The binder covered a surface made largely of loops on a Knr4/Smi1-like domain-containing protein from Bacteroidota. This surface included a glycine-rich loop with exposed backbone, a hydrophobic patch beside a short helical stretch, and a scattering of acidic side chains.

Target sequence: MTHIEEILAKYEVPRRTGLANSTIEEVEVKTGISLPKDYTDFLTNYQGFEKLIGEEYVQLWDLEDLVEQNEGYLILENLPATIGIGSNGAGELIALERVNEEEVKVVLTPFVDLSQDYHIPIGDSFTDFLQRLDKGQEWFDEAEG

Starting minibinder, 69 residues: SNFYKGKMSPLTRERYESLAEKVQELAKEDGLGEVENLTLEELQELMSRIRPVGPEFVEDFSDFVKLRQ

In silico complex, binder last:
């Protein structure tokens, strides 16, 4: 059992019960961004959800909604190498930023002004992002200098 | 996305308020009413004059201006 599955179970994130209408390959082709395995494991085994995790409200979009949401917010056009994956329900985008072939980061940035300059790092991986939240870390306390 | 479920940072709120002021000014110039009463089509048009904007953000913005009432 992976660390991510323990967290998702703790917060009662619903498992996927049927076939998704979209595939990981379709998302990667349409966005041009290779997705990390821990995130694709989430997408294929769980539904998108909205829940309080630790001290922060988290909305993660369902696999079937990823392309539409990224297009509807103009995320790929405004943020290089970045795919949106959800929101904090209060005006902030949660996104995966591909740093290089081996590294992604989870970032928080305001929808009102999509710019790399405003990215707040909130995880060194999708797994780490969830672990930080489960430990009670708040996003605006994540600015570690 | 739903605008009222998380904690909005003061900086993000300030940026939304600043945008709302700019949109209200444009609406006034066009003889339109209060920003919270505009249709999504009217908001899309006005907001696009300021910067390229997608329809999902226009919906979030509409929610913001209505909730601050």
């Amino acid at each position: 059992m992976t660390h991510i599955e323990e967290i998702l179970a703790k917060y009662e994130v619903p498992r996927r019960t049927g076939l998704a209408n979209s595939t990981i390959e379709e998302v990667e082709v349409k966005t041009g961004i290779s997705l990390p395995k821990d995130y694709t494991d989430f997408l294929t085994n769980y539904q998108g959800f909205e829940k309080l995790i630790g001290e922060e409200y988290v909305q993660l979009w369902d696999l079937e909604d990823l392309v539409e949401q990224n297009e509807g917010y103009l995320i790929l056009e405004n943020l290089p190498a970045t795919i949106g994956i959800g929101s904090n329900g209060a005006g902030e985008l949660i996104a995966l930023e591909r740093v290089n072939e081996e590294e992604v980061k989870v970032v928080l940035t305001p929808f009102v002004d999509l710019s790399q300059d405003y990215h707040i790092p909130i995880g060194d991986s999708f797994t780490d992002f969830l672990q930080r939240l489960d430990k009670g870390q708040e996003w605006f306390d994540e600015a570690e200098g | 996305s739903n605008f009222y479920k998380g904690k909005m940072s003061p900086l993000t709120r300030e940026r939304y308020e600043s945008l709302a002021e700019k949109v209200q000014e444009l609406a006034k110039e066009d003889g339109l009413g209060e920003v919270e009463n505009l249709t999504l089509e009217e908001l899309q048009e006005l907001m696009s004059r300021i910067r390229p904007v997608g329809p999902e953000f226009v919906e979030d913005f509409s929610d913001f201006v209505k909730l601050r009432q």

All structures here were predicted, and every effect on binding was estimated from the modelled interface rather than measured. Each variant was built on the best design so far, called the incumbent, and compared with it.

## Variant 1: Leu19Ala

With Leu19Ala, the binder was predicted to hold the target about as tightly as before. Leu19, in the binder's first helix, had rested against target Val112, which the shorter alanine hardly reached. Binder Arg15 also lost its contact with Val112, while new hydrogen bonds formed to target Gly91, Phe111 and Asn78 and may have offset the losses. The starting design remained the incumbent.

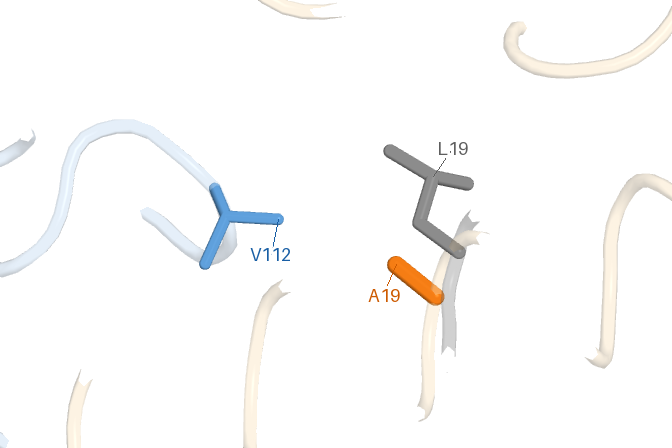
Leu19Ala beside target Val112, with the old side chain in gray, the new one in orange and the target in blue. Only one of the repeated predictions is pictured each time, with dashes for its possible hydrogen bonds; the text goes by what most predictions agree on, which may be fewer bonds.

## Variant 2: Lys5Ile + Lys7Phe + Phe57Ala

What Lys5Ile + Lys7Phe + Phe57Ala did to predicted binding was reduce it sharply. In the binder's N-terminal loop, Ile5 gave up the lysine's salt bridge to target Glu50, its packing against Tyr57 and its backbone hydrogen bond to Gly89. Phe7 only grazed target Ala90, where the lysine had brushed several glutamates as well. In the third helix, Ala57 still reached target Tyr73 but lost Phe111 and Val112. With two parts of the interface disturbed at once, no single edit could be blamed, and none was kept.

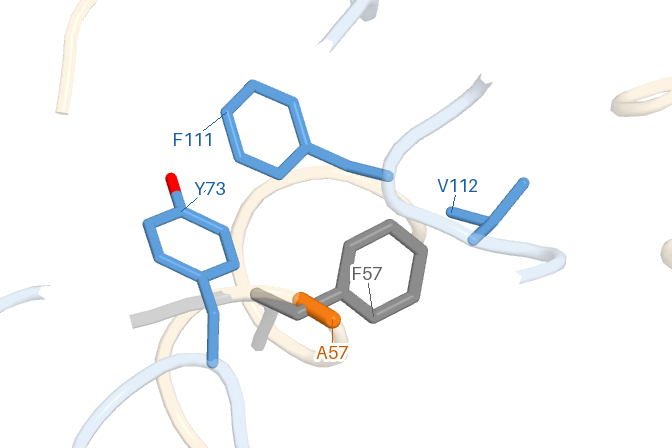
Phe57Ala with target Tyr73, Phe111 and Val112.

## Variant 3: Glu56Asp

Taken alone, Glu56Asp was expected to bind about as tightly as the incumbent. Binder Glu56, in the third helix, had placed its negative charge near target Glu68. Aspartate avoided that close approach and kept both the backbone hydrogen bond to target Gly72 and the packing against Gly72 and Tyr73. It was still an acid near an acidic surface, which may be why shortening did not help. The edit was set aside.

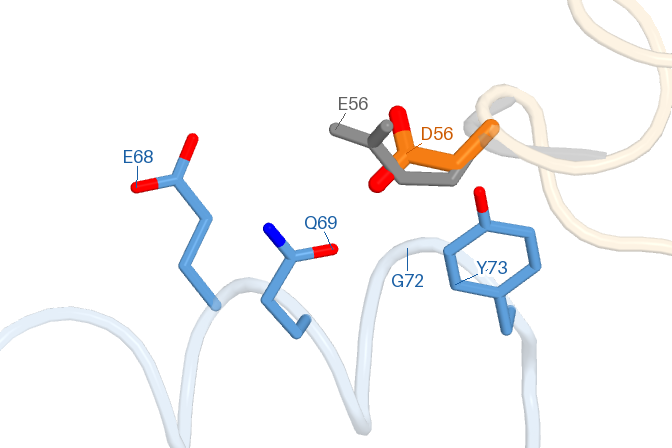
Binder Glu56Asp with target Glu68, Gln69, Gly72 and Tyr73.

## Variant 4: Glu56Asn

There was reason to expect that Glu56Asn made binding stronger. Asparagine preserved the contacts with target Gly72 and Tyr73, removed the charge near Glu68 and added a hydrogen bond to Gln69. Asparagine and aspartate are almost the same size, so their different outcomes suggested that neutrality mattered more than length. This variant became the incumbent.

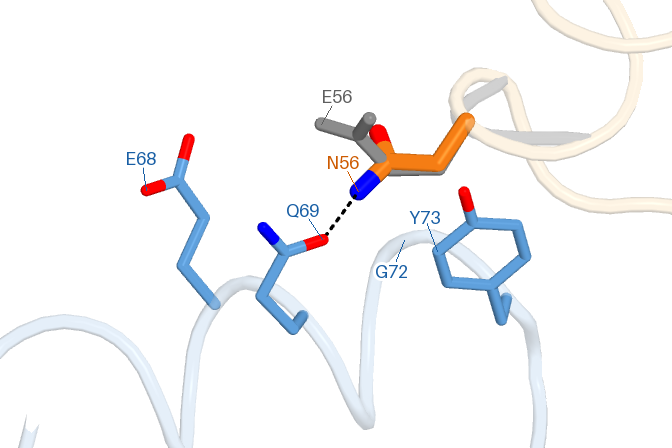
Binder Glu56Asn with target Glu68, Gln69, Gly72 and Tyr73.

## Variant 5: Phe57Leu

Phe57Leu left predicted binding essentially unchanged. Leucine lay against target Tyr73, Phe111 and Val112, just as phenylalanine had, while a few contacts shifted around the binder's first helix. The patch apparently accepted a bulky hydrophobic group whether or not it was aromatic. Phe57 stayed.

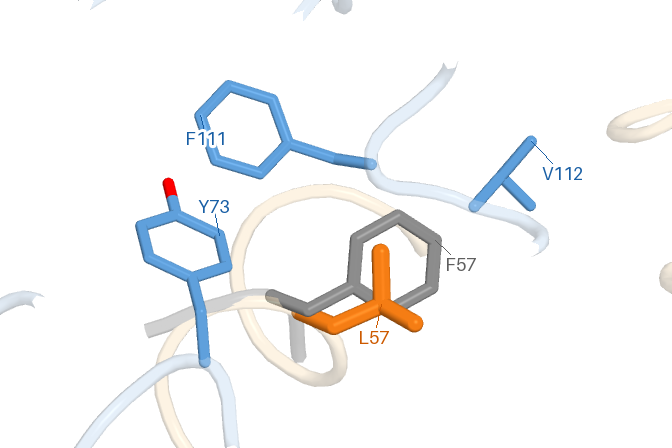
Phe57Leu with target Tyr73, Phe111 and Val112.

## Variant 6: Tyr4Gly

With Tyr4Gly, the binder was predicted to grip the target more tightly. This loop position bonded to target Gly89 through its backbone, and that hydrogen bond survived removal of the ring. Nearby, binder Lys5 gained packing against Gly89, and binder Lys7 gained a salt bridge to the target's Glu56. Glycine allows backbone angles that other residues disfavor, so it may have let the loop settle more closely. Gly4 joined Asn56 in the incumbent.

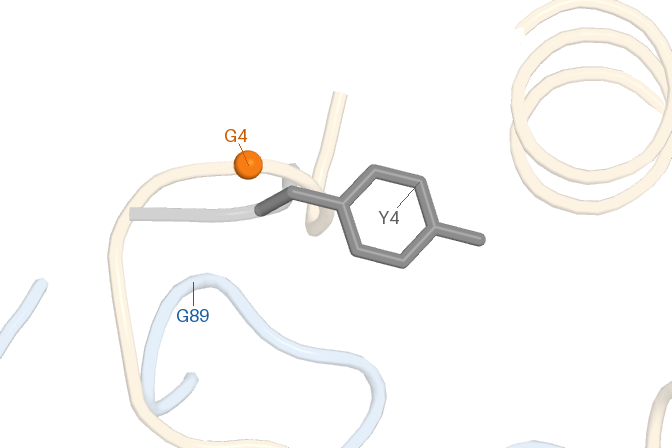
Tyr4Gly beside target Gly89.

## Variant 7: Lys7Gln

The effect of Lys7Gln on modelled binding was to reduce it. In the incumbent, Lys7 formed salt bridges with target Glu56 and Glu138, along with hydrogen bonds to Asn88 and the backbone of Glu55. Glutamine lost these and merely skimmed target Ala90 and Phe140. A neutral amide seemed a poor substitute for a positive charge in this acidic cluster, and Lys7 was retained.

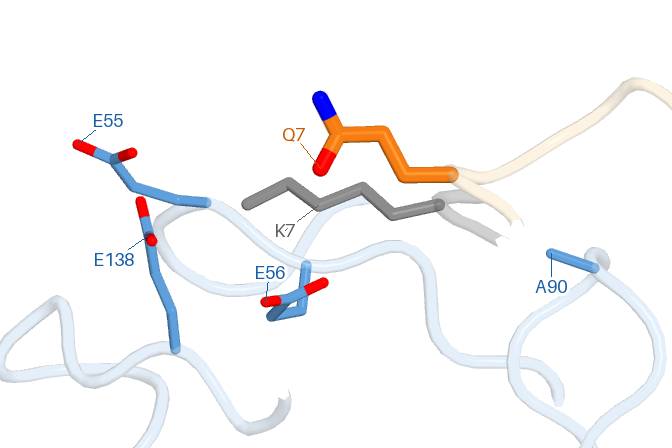
Lys7Gln with target Glu55, Glu56, Ala90 and Glu138.

## Variant 8: Phe3Arg + Arg15Ile + Pro52Ile

Taken as a whole, Phe3Arg + Arg15Ile + Pro52Ile was expected to bind less tightly than the incumbent. Arg3 lost the packing that the loop's phenylalanine had made against target Ala90 and Gly91. Ile15, in the first helix, kept contact with target Val112 and Tyr118 and added Asp113, while Ile52, in a later loop, bonded through its backbone to target Asn78. Losing the ring plausibly outweighed these and other gains, though the edits were not separated. All three were dropped.

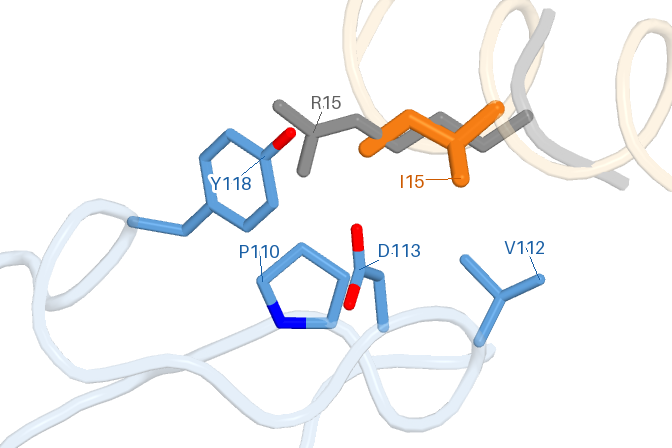
Arg15Ile with target Pro110, Val112, Asp113 and Tyr118.

## Variant 9: Lys5Gln + Arg15Lys + Tyr16Phe

Lys5Gln + Arg15Lys + Tyr16Phe strengthened predicted binding. Gln5 surrendered the salt bridge to target Glu50 but held on to Tyr57 and Gly89. Lys15 kept the arginine's packing and added a salt bridge to target Asp113 and a hydrogen bond to Tyr118. Next to it, Phe16 covered target Gly91 and Val112 as tyrosine had.

Elsewhere, binder Ser9 gained hydrogen bonds to target Glu92 and binder Leu11 met target Tyr118, although binder Gly6 lost its bond to Gly89. The new polar contacts offered a reasonable explanation, but the credit belonged to the three edits together, and all entered the incumbent.

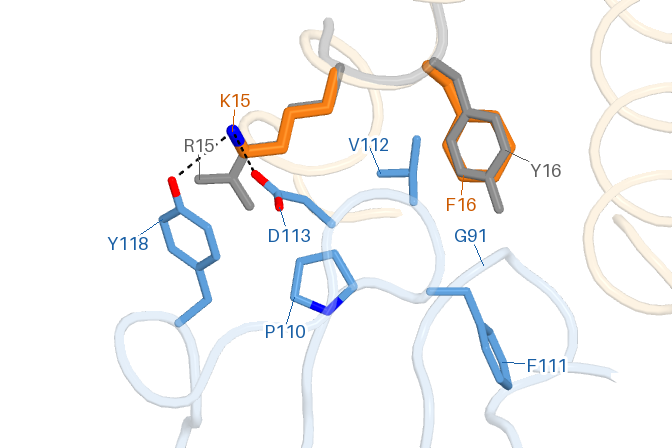
Arg15Lys and Tyr16Phe with target residues including Gly91, Val112, Asp113 and Tyr118.

## Variant 10: Pro55Ala

There was reason to expect that Pro55Ala made binding neither stronger nor weaker. Pro55, in the third helix, had leaned on target Gly72. Alanine, which has the backbone NH that proline lacks, made a backbone hydrogen bond with that residue instead. The trade appeared even, and Pro55 stayed.

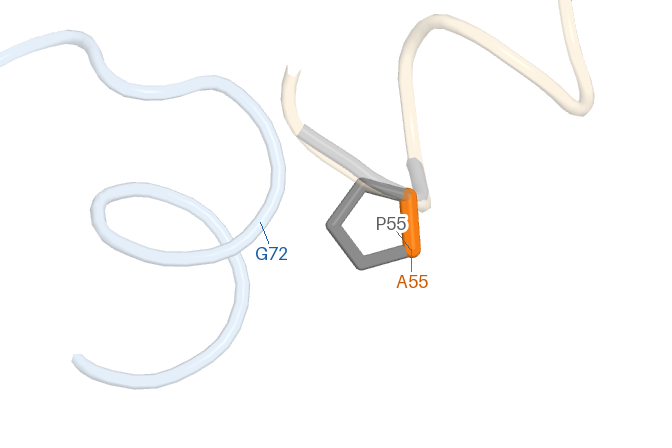
Pro55Ala beside target Gly72.

## Variant 11: Gly6Trp + Met8Arg + Pro10His

Gly6Trp + Met8Arg + Pro10His greatly weakened computed binding. Trp6 exchanged a backbone hydrogen bond to target Asn88 for packing against Ala90. Arg8 left Ala90 to pair with target Glu56 and Glu138, and His10, in the first helix, lost the proline's contact with target Ala143. Meanwhile, binder Lys7 lost its links to Asn88 and Glu138. The new salt bridges may therefore have come at the expense of an existing network. The incumbent stood.

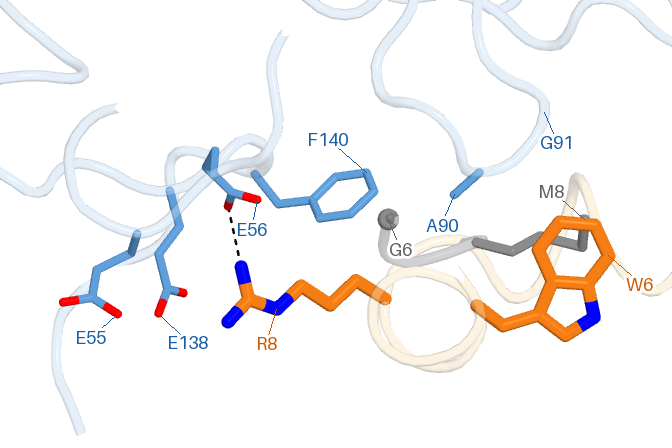
Met8Arg and Gly6Trp with target residues including Glu56, Ala90, Glu138 and Phe140, the old binder superimposed on the new pose.

## Variant 12: Arg13Val

With Arg13Val, the binder was predicted to bind less tightly. Neither residue at this position in the first helix made a lasting contact with the target, so direct contacts did not explain the result. Binder Phe16 did lose its packing against target Gly91, and valine's poor fit to helices might have had such an indirect effect. Arg13 was kept.

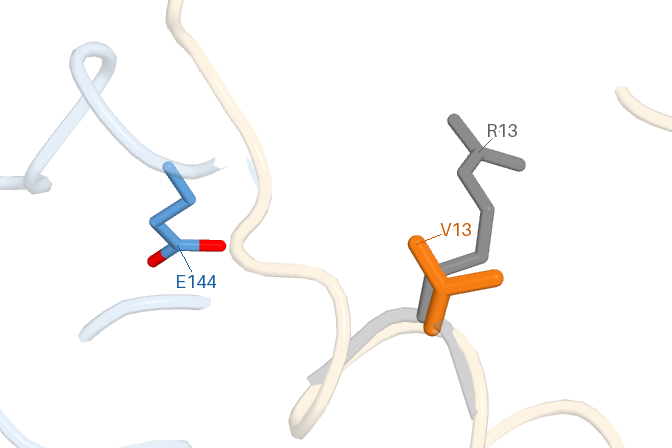
Arg13Val with target Glu144.

## Variant 13: Leu11Glu + Asn56Asp + Phe57Met

What Leu11Glu + Asn56Asp + Phe57Met did to predicted binding was cut it severely. Glu11 lost the leucine's contact with target Tyr118, Asp56 lost the hydrogen bond to target Gln69, and Met57 reached target Tyr73 and Phe111 but no longer Val112. Thinner hydrophobic packing and two added negative charges facing an acidic target could both have contributed. None of the edits went forward.

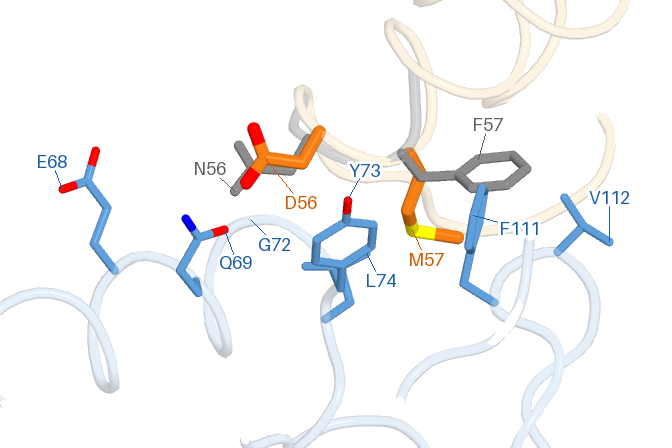
Phe57Met and Asn56Asp with target residues including Glu68, Gln69, Tyr73, Phe111 and Val112.

## Variant 14: Asn2Ile + Gly6Leu + Asn56Met

Taken together, Asn2Ile + Gly6Leu + Asn56Met gave a binder expected to hold far less tightly than the incumbent. Asn2, near the start of the loop, had hydrogen-bonded to target Glu50, whereas Ile2 lay over by Tyr73, Ala90, Gly91 and Phe111. Leu6 lost the backbone bond to target Asn88, and Met56 replaced the hydrogen bond to target Gln69 with packing. Binder Lys7 also lost bonds to target Glu55 and Glu56, suggesting a costly rearrangement of the loop. The variant was discarded.

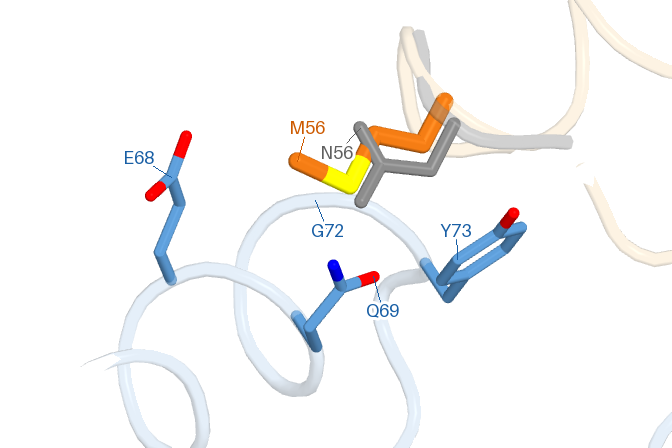
Asn56Met with target Glu68, Gln69, Gly72 and Tyr73.

## Variant 15: Asn2Val + Met8Ala + Arg51Thr

There was reason to expect that Asn2Val + Met8Ala + Arg51Thr made binding much weaker. Val2, like isoleucine, abandoned target Glu50 for Ala90, Gly91 and Phe111. Ala8 still touched Ala90, but Thr51, in the loop before the third helix, lost the arginine's hydrogen bond to the backbone of target Val112. A hydrophobic residue at position 2 had again accompanied a large loss, though never as a lone edit. The incumbent was unchanged.

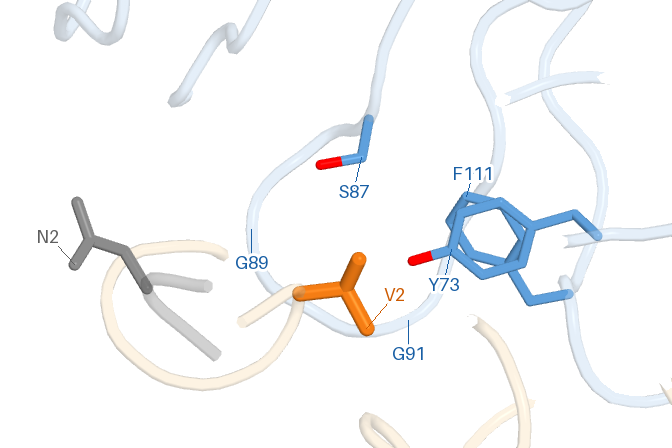
Asn2Val with target Tyr73, Ser87, Gly89, Gly91 and Phe111, the old binder superimposed on the new pose.

## Variant 16: Asn2His

Asn2His left modelled binding about where it was. Histidine reproduced both the hydrogen bond and the packing with target Glu50, suggesting that either polar side chain could fill this role. Asn2 remained.

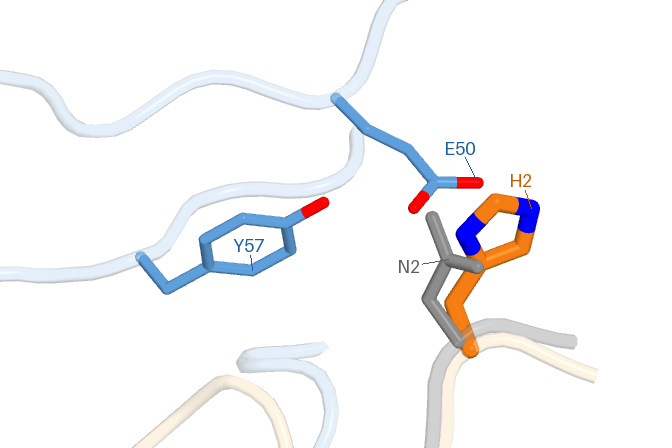
Asn2His with target Glu50 and Tyr57.

## Variant 17: Asn56Pro

With Asn56Pro, the binder was predicted to bind about as tightly as the incumbent. Proline still sat against target Gly72 and Tyr73 but made neither of asparagine's hydrogen bonds, to Gln69 and Gly72. This tolerance supported the inference that the earlier gain at position 56 came mainly from removing a negative charge. Asn56 was retained.

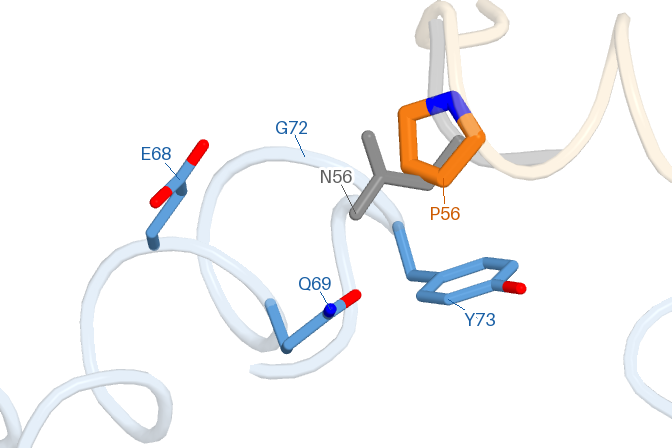
Asn56Pro with target Glu68, Gln69, Gly72 and Tyr73.

## The final design

The best design overall was variant 9, which carried Tyr4Gly + Lys5Gln + Arg15Lys + Tyr16Phe + Glu56Asn. Its predicted binding was far better than that of the start, and its interface was modelled with confidence.

Final sequence: SNFGQGKMSPLTREKFESLAEKVQELAKEDGLGEVENLTLEELQELMSRIRPVGPNFVEDFSDFVKLRQ

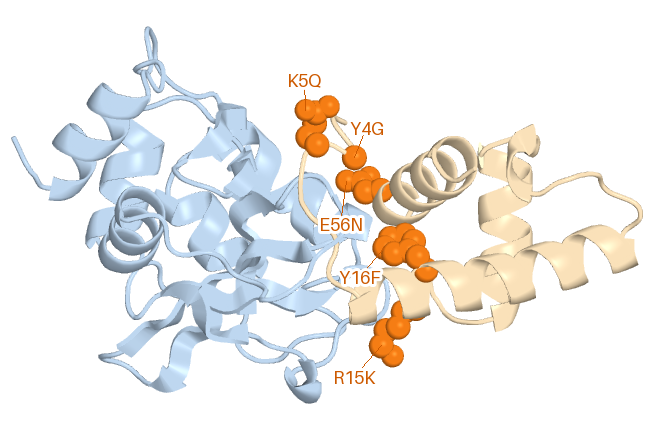
The final complex, with the target in pale blue, the binder in pale orange and the side chains that differ from the start as orange spheres.

## What the target wanted

The predictions favored an N-terminal binder loop lying backbone to backbone with target Asn88 and Gly89, with glycine at position 4 and probably at 6. Around these, they favored a positive charge at 7 for target Glu56 and Glu138 and, less certainly, a polar residue at 2 and a hydrophobic ring at 3.

Further along the best model, binder Ser9 and Thr12 offered hydroxyls to target Glu92, Lys15 paired with target Asp113, and Leu11 and Phe16 supplied hydrophobic packing. Binder Arg51 reached the backbone of target Val112, and Asp60 hydrogen-bonded to target Tyr73. Position 56 did best with a neutral residue, asparagine or proline, and position 57 with phenylalanine or leucine spanning target Tyr73, Phe111 and Val112.

The predictions disfavored an acid at binder position 56, glutamine at 7 and valine at 13. Hydrophobic residues at 2, bulky ones at 6 and side chains at 57 that missed target Val112 also looked worth avoiding, although that evidence came only from combined edits.